# Mutating a minibinder against flagellar protein FliT

The target is flagellar protein FliT from Agarivorans.

Target sequence: MNIDRLIEHLSLSSEQISQFTELEQQYSQLMDNMFGFEGDRKQMWKAMRDLVKEKDLEIIKLLDKSQLETYLTLKQIQKQQRRQS

Starting binder: SRPRRAERAVAEGEDDPEEFERRVERLGLSVEEAERIAEYLRRLYNAPARAAERLKALFRAARTRAERRQVRFMLLLYIFWILLSYPV

Backbone model:
């Protein structure tokens, strides 16, 4: 998935597009930094899970109520599709 | 399809680190296969390449069975990130 799909599905404003772009860059760098540390597997799993949760919380802050409802629905659909693979 | 099975393994272990590791092991993927799947999904989801380049460096440096299994695990965690961070 890429930000273009989110723009389309959520009807993001120009300001929201800038905010999403900066957020994506921020969390991509945090993700990269995580692989600079070769730790215990369980610790790495937890660090990854925490980054996913943190990014999601930041995304939620950028959305209005209607956009948030759509976002949560898309996440639910994707989760169902992953399990059906 | 190897990418589909990797996606399912991640989904089944997304809430439990021990289940994640068991599913990763049951896939029977080589580190080479895991790298190919991770790169395929990175491109498909248009994720930035910086973490992938770091993982490629670790992949090239891995010599022992233990090191290769560790990098394989890291590649599956990267797949986890891609799949969970992009809802569409």
């Amino acid at each position: 998935m890429n930000i273009d799909r989110l723009i389309e599905h959520l009807s993001l404003s120009s300001e929201q597009i800038s905010q999403f772009t900066e957020l994506e860059q921020q969390y991509s760098q945090l993700m990269d930094n995580m692989f600079g540390f070769e730790g215990d597997r369980k610790q790495m799993w937890k660090a990854m899970r925490d980054l996913v949760k943190e990014k999601d919380l930041e995304i939620i802050k950028l959305l209005d109520k209607s956009q948030l409802e759509t976002y949560l629905t898309l996440k639910q659909i994707q989760k169902q599709q992953r399990r059906q693979s | 399809s190897r990418p589909r099975r990797a996606e399912r393994a991640v989904a089944e272990g997304e809430d439990d680190p021990e289940e994640f590791e068991r599913r990763v092991e049951r896939l029977g993927l080589s580190v080479e296969e895991a790298e190919r799947i991770a790169e395929y999904l990175r491109r498909l989801y248009n994720a930035p390449a910086r973490a992938a380049e770091r993982l490629k460096a670790l992949f090239r440096a891995a010599r022992t069975r233990a090191e290769r299994r560790q990098v394989r695990f890291m590649l599956l965690l990267y797949i986890f990130w891609i799949l969970l961070s992009y809802p569409v």

All structures and binding effects described here are computed rather than measured, so however plausible, they remain predictions.

## Arg8Phe and Glu21Trp

Binder Arg8, in helix 1, hydrogen-bonds to the backbone of target Ser85, while Glu21, in helix 2, forms a salt bridge with target Arg41. What happens when both become aromatic?

Prediction: The calculation strongly disfavors this mutant, so the starting design remains the baseline. Phe8 finds no steady partner, and Trp21 rests against target Arg41 without balancing its charge. Losing these polar interactions probably contributes.

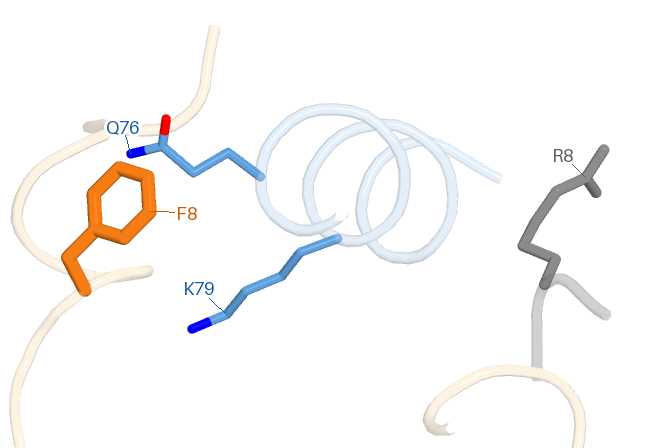
Arg8Phe near target Gln76 and Lys79, with the old binder overlaid on the new pose (old side chain gray, new orange, target residues blue). Each close-up shows one of several predicted models, with close polar atoms joined by dashes; the description keeps to bonds found in a majority of the models.

## Gln70Asp, Trp81Tyr, Pro87Ile and Val88Trp

In binder helix 5, Gln70 hydrogen-bonds to target Arg41, and Trp81 nestles among target Tyr27, Met31, Met48, Leu51, Val52 and Lys55. Tail residues Pro87 and Val88 cover a patch including target Leu6, Tyr71 and Leu74. How do their replacements fare?

Prediction: The calculation sees little difference, and the baseline stays. Asp70 disengages, while Tyr81 covers less nonpolar surface but hydrogen-bonds to target Lys55. The tail makes backbone hydrogen bonds to target Asn2, Arg5 and Gln78, so gains may offset losses.

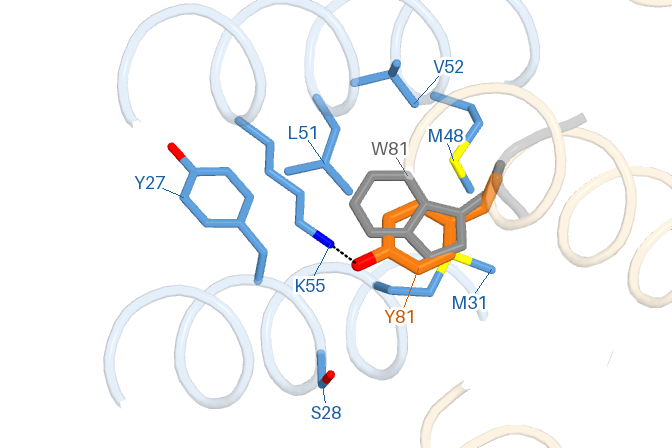
Trp81Tyr among target Tyr27, Met31, Met48 and Lys55.

## Glu14Tyr, Leu58Tyr, Ser85Glu and Pro87Ser

Binder loop residue Glu14 pairs with target Lys79 and Arg82, and Pro87 lies against target Tyr71, Leu74 and Lys75. Binder Leu58 (helix 4) and Ser85 (helix 5) only graze FliT. What does this combination do?

Prediction: It is neither favored nor disfavored, and is not kept. The pose shifts: Tyr14 hydrogen-bonds to target Asp56, Tyr58 to the target backbone at Phe35 and Gly36, and Ser87 to target Gln78. Glu85 pairs with target Lys55 but approaches the like-charged target Glu24. Repulsion and the lost Glu14 salt bridges may cancel the gains.

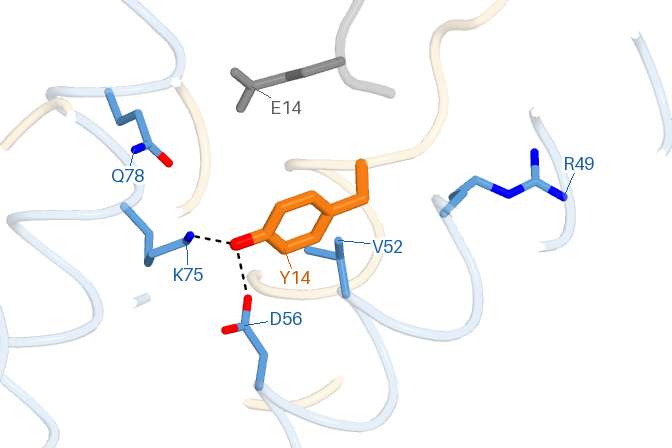
Glu14Tyr near target Arg49, Val52 and Asp56, with the old binder overlaid on the new pose.

## Glu21Asp and Tyr86Ser

Binder Glu21 pairs with target Arg41. Tyr86, in the tail, touches target Met1 and hydrogen-bonds to target Glu24. What follows from shortening both?

Prediction: The mutant is favored by the calculation and becomes the baseline. Asp21 preserves the salt bridge, and Ser86 gives up the ring's contacts but keeps a backbone hydrogen bond to target Gln78. Binder Phe80 now reaches target Val52. Helix 5 may settle more comfortably, though neither mutation can be credited alone.

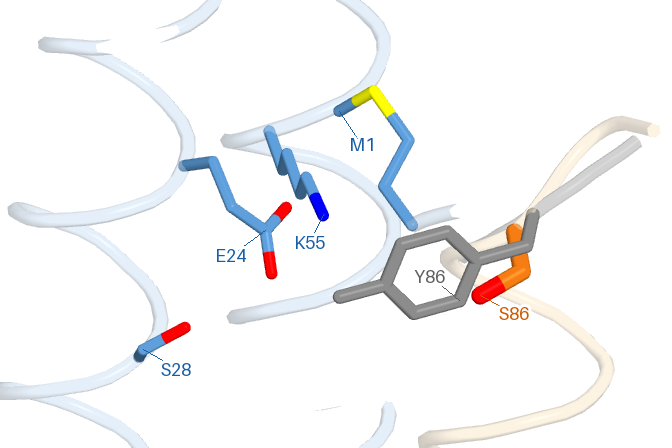
Tyr86Ser near target Met1, Glu24 and Lys55.

## Pro17Trp and Met74Leu

Pro17, in binder helix 2, sits against target Lys42 and Trp45. Met74, in helix 5, spans target Phe35 and Met44. How do a larger ring and a branched chain compare?

Prediction: The calculation disfavors the pair, which is dropped. Trp17 adds contact with target Arg41, but binder Glu18 loses its salt bridge to target Lys42, and Leu74 no longer reaches target Met44. Crowding, shorter reach or both could be responsible.

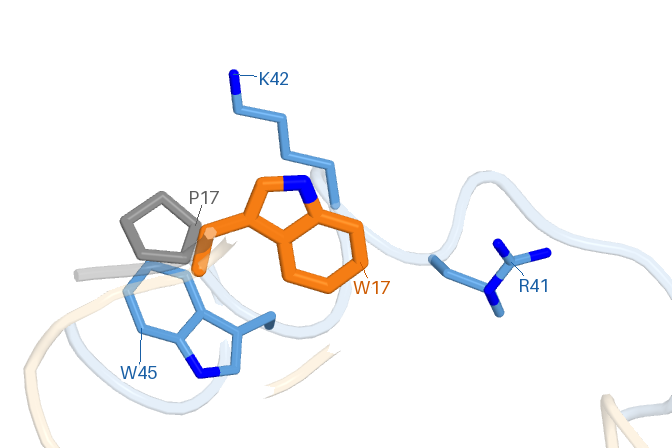
Pro17Trp beside target Arg41, Lys42 and Trp45.

## Glu14Val and Glu25Asp

Binder Glu14 forms salt bridges with target Lys79 and Arg82, as Glu25 in helix 2 does with target Arg41. What if one acid is removed and the other shortened?

Prediction: Strongly disfavored by the calculation, this mutant is discarded. Val14 merely brushes target Trp45 and Arg49, and Asp25 has no lasting contact. This basic surface appears to need negative charges that can reach it.

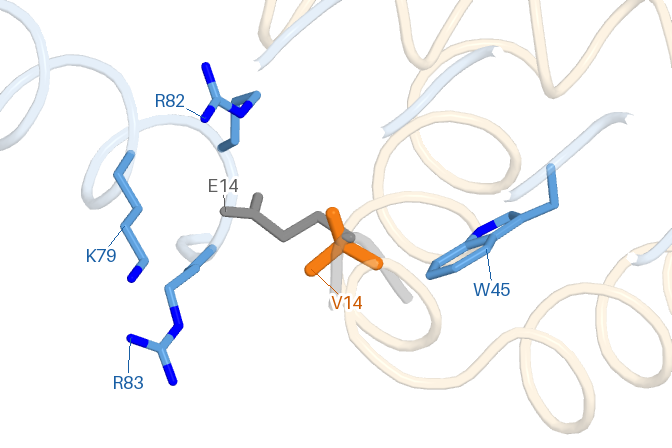
Glu14Val with target Trp45, Lys79, Arg82 and Arg83.

## Asn46Gly, Ser85Thr, Pro87Ile and Val88Gln

Binder loop residue Asn46 grazes target Met1, and binder Ser85 touches target Lys55. Pro87 meets target Tyr71 and Lys75, while Val88 meets target Arg5, Leu6 and Leu74. How does this set compare with the baseline?

Prediction: The calculation favors it, and all four mutations carry forward. Gly46 bonds backbone to backbone with target Met1, and Thr85 adds contact with target Val52. Ile87 spreads across target Arg5, Leu6, Tyr71, Leu74 and Lys75, while the Gln88 backbone hydrogen-bonds to target Arg5 and Gln78. Fuller nonpolar packing may help, but Pro87Ile also appears in an earlier neutral mutant, so context probably matters.

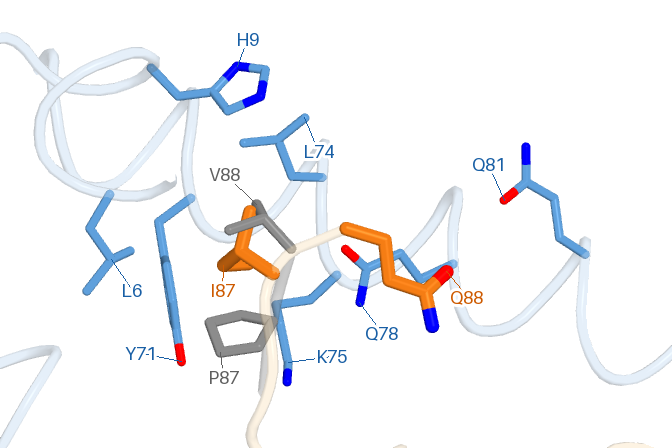
Pro87Ile and Val88Gln near target Leu6, Tyr71, Leu74 and Gln78.

## Asp16Val and Ile87Gln

Asp16, in a binder loop, hardly meets target Trp45, whereas Ile87 covers the patch around target Leu6 and Tyr71. What comes of reversing their polarity?

Prediction: The mutant is strongly disfavored and set aside. No reliable pose emerges, so its contacts are unknown. A polar amide would plausibly suit that largely nonpolar patch poorly, though Asp16Val may share the blame.

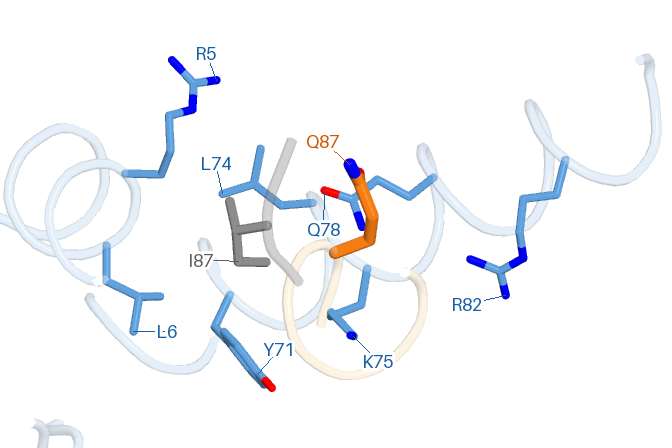
Ile87Gln overlaid on the baseline pose, near target Leu6, Tyr71 and Leu74.

## Glu7Arg, Ala51His, Arg54Tyr and Tyr78Phe

Binder Glu7, in helix 1, skims target Arg82. Loop residue Ala51 fits against target Met31 and Asp32, Arg54 in helix 4 hydrogen-bonds to the backbone of target Phe35, and Tyr78 in helix 5 touches target Met31 and Phe35. What is the combined effect?

Prediction: The calculation strongly disfavors the set and cannot place the binder with confidence, so the baseline stands. Rings at binder positions 51 and 54 might crowd the interface, but no single cause is isolated.

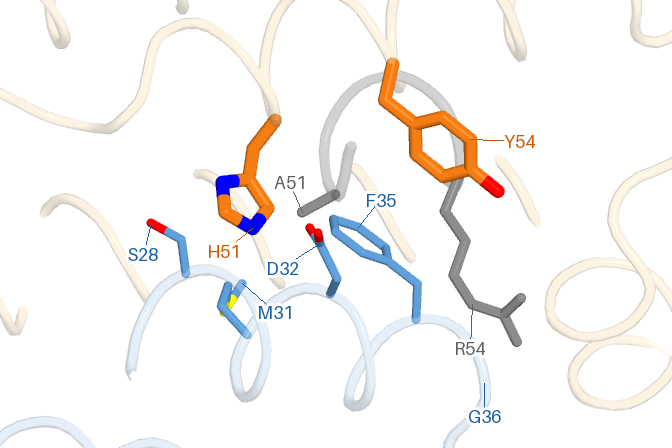
Ala51His and Arg54Tyr near target Met31, Asp32 and Phe35.

## Ala6Val

Ala6, in binder helix 1, has no steady contact with FliT. What does a larger nonpolar side chain do here?

Prediction: Valine is favored by the calculation and joins the baseline, although it also lacks a steady partner. Elsewhere, binder Glu25 pairs with target Arg41, and the backbone of binder Glu53 bonds to target Asp32. Contacts at the mutated site do not explain the result.

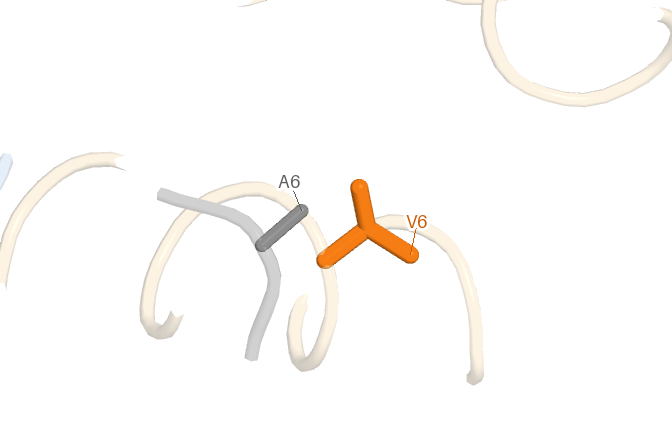
Ala6Val, with no target residue close enough to draw.

## Leu55Phe

Leu55, in binder helix 4, leans on target Phe35 and makes a backbone hydrogen bond to target Asp32. How does an aromatic ring fare there?

Prediction: The calculation disfavors it, so leucine stays. Phe55 still touches target Phe35, but binder residues 53 and 55 lose their backbone bonds to target Asp32. The bulkier ring may nudge the helix out of position.

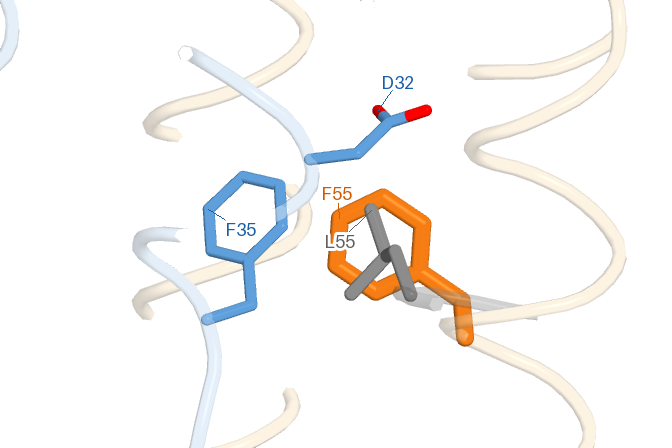
Leu55Phe beside target Asp32 and Phe35.

## Ile87Val

Binder Ile87 now contacts target Leu6, Tyr71, Leu74 and Lys75. What does trimming one carbon do?

Prediction: The calculation has no clear preference, and isoleucine is retained. Val87 keeps only target Leu6 and Tyr71, suggesting that a branched nonpolar group against these residues is enough.

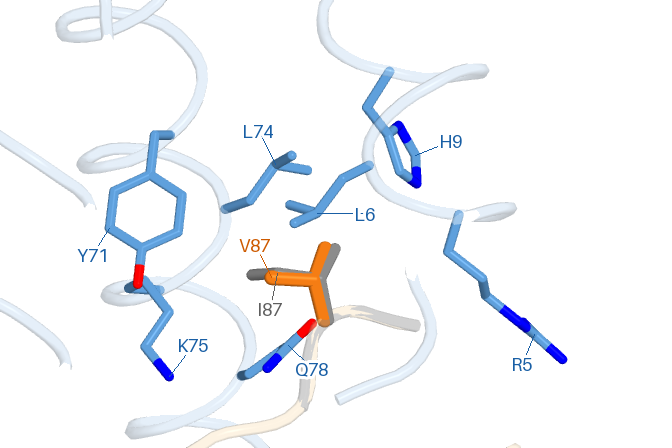
Ile87Val near target Leu6, Tyr71, Leu74 and Lys75.

## Arg54Asn and Leu77Phe

Binder Arg54 stretches along target Asp32 and Asn33 and hydrogen-bonds to the backbone of target Phe35. Leu77, in helix 5, sits among target Met44, Trp45 and Met48. What if the first shrinks and the second grows?

Prediction: This mutant is strongly disfavored by the calculation and is not adopted. Phe77 adds contact with target Met34, but Asn54 scarcely reaches target Asp32. Losing arginine's reach is a plausible cost, as is strain from the larger ring.

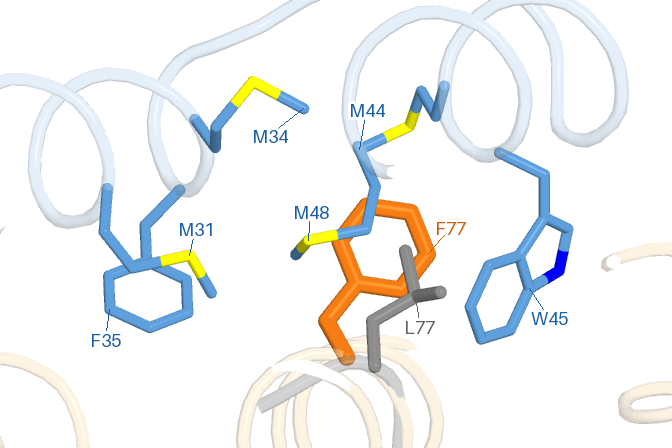
Leu77Phe among target Met34, Met44, Trp45 and Met48.

## Ala52Trp

Binder loop residue Ala52 lies at the fringe of target Met31 and Asp32. How does a much larger side chain compare?

Prediction: Neither favored nor disfavored, it leaves the baseline unchanged. Trp52 forms no stable contact, so its ring probably stays outside the interface.

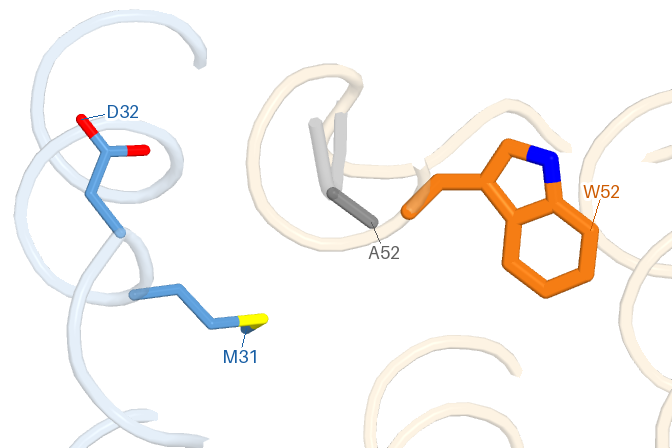
Ala52Trp near target Met31 and Asp32.

## Leu55Glu and Ala62Phe

Binder Leu55 rests on target Phe35, and loop residue Ala62 on target Phe37. What happens with a charge at one site and a ring at the other?

Prediction: The calculation strongly disfavors the pair, and neither is kept. Without a dependable pose the cause is uncertain, but burying a carboxylate against target Phe35 should be costly, and Phe62 may lack room.

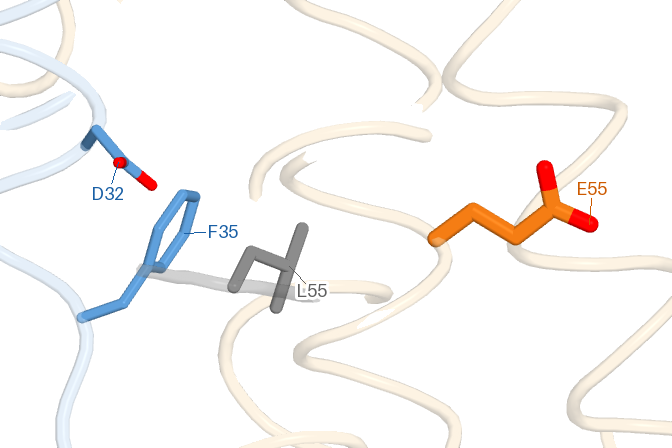
Leu55Glu overlaid on the baseline pose, beside target Asp32 and Phe35.

## Gln70Met and Leu84Gln

In binder helix 5, Gln70 now hydrogen-bonds to the target backbone at Gly36 and Gly39, while Leu84 touches target Val52 and Arg82. What results from exchanging polar and nonpolar character?

Prediction: The exchange is strongly disfavored, with no trustworthy pose, and the baseline holds. Methionine cannot reproduce the amide's hydrogen bonds, and glutamine is a poor match for target Val52, so either may contribute.

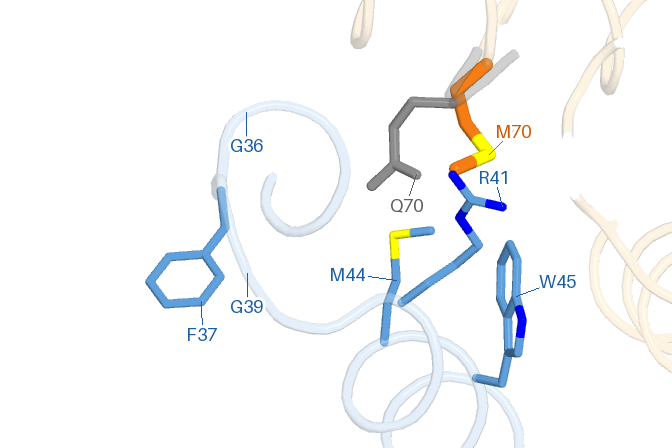
Gln70Met near target Gly36, Phe37, Gly39 and Arg41.

## What FliT wants from a binder

The best design is the baseline established by Ala6Val, which also carries Glu21Asp, Asn46Gly, Ser85Thr, Tyr86Ser, Pro87Ile and Val88Gln. The calculation strongly favors it over the start and models its interface with confidence.

Final binder: SRPRRVERAVAEGEDDPEEFDRRVERLGLSVEEAERIAEYLRRLYGAPARAAERLKALFRAARTRAERRQVRFMLLLYIFWILLTSIQ

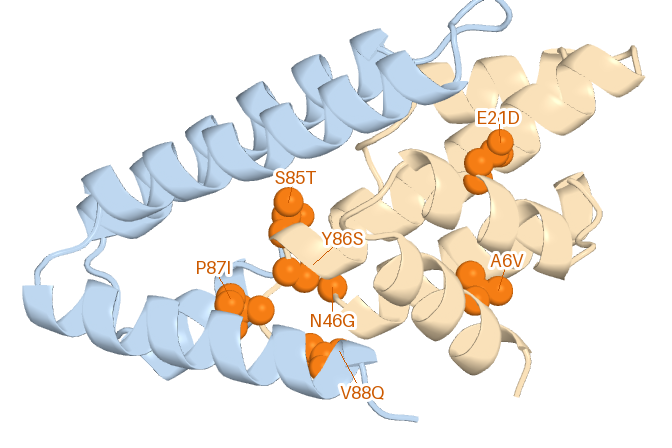
The whole final complex, with the target pale blue, the binder pale orange and side chains that differ from the start as orange spheres.

The predictions favor a design with a nonpolar face on helix 5. Binder Met74, Leu77, Phe80, Trp81 and Leu84 cover target Met31, Phe35, Met44, Trp45, Met48 and Val52, although none is tested alone. Moderately sized nonpolar residues suit the flanks: leucine at binder position 55, and isoleucine or valine at 87.

Around this core, the favored design places binder acids at 14, 15, 18, 21 and 25 opposite target Arg82, Arg49, Lys42 and Arg41. Binder Arg54 and Gln70 hydrogen-bond to the backbone of the target loop from Phe35 to Gly39.

The predictions argue against phenylalanine at binder position 55. More tentatively, since these mutations come in combinations, they discourage removing salt bridges, replacing Arg54, and putting polar side chains at binder positions 55 and 84 or glutamine at 87.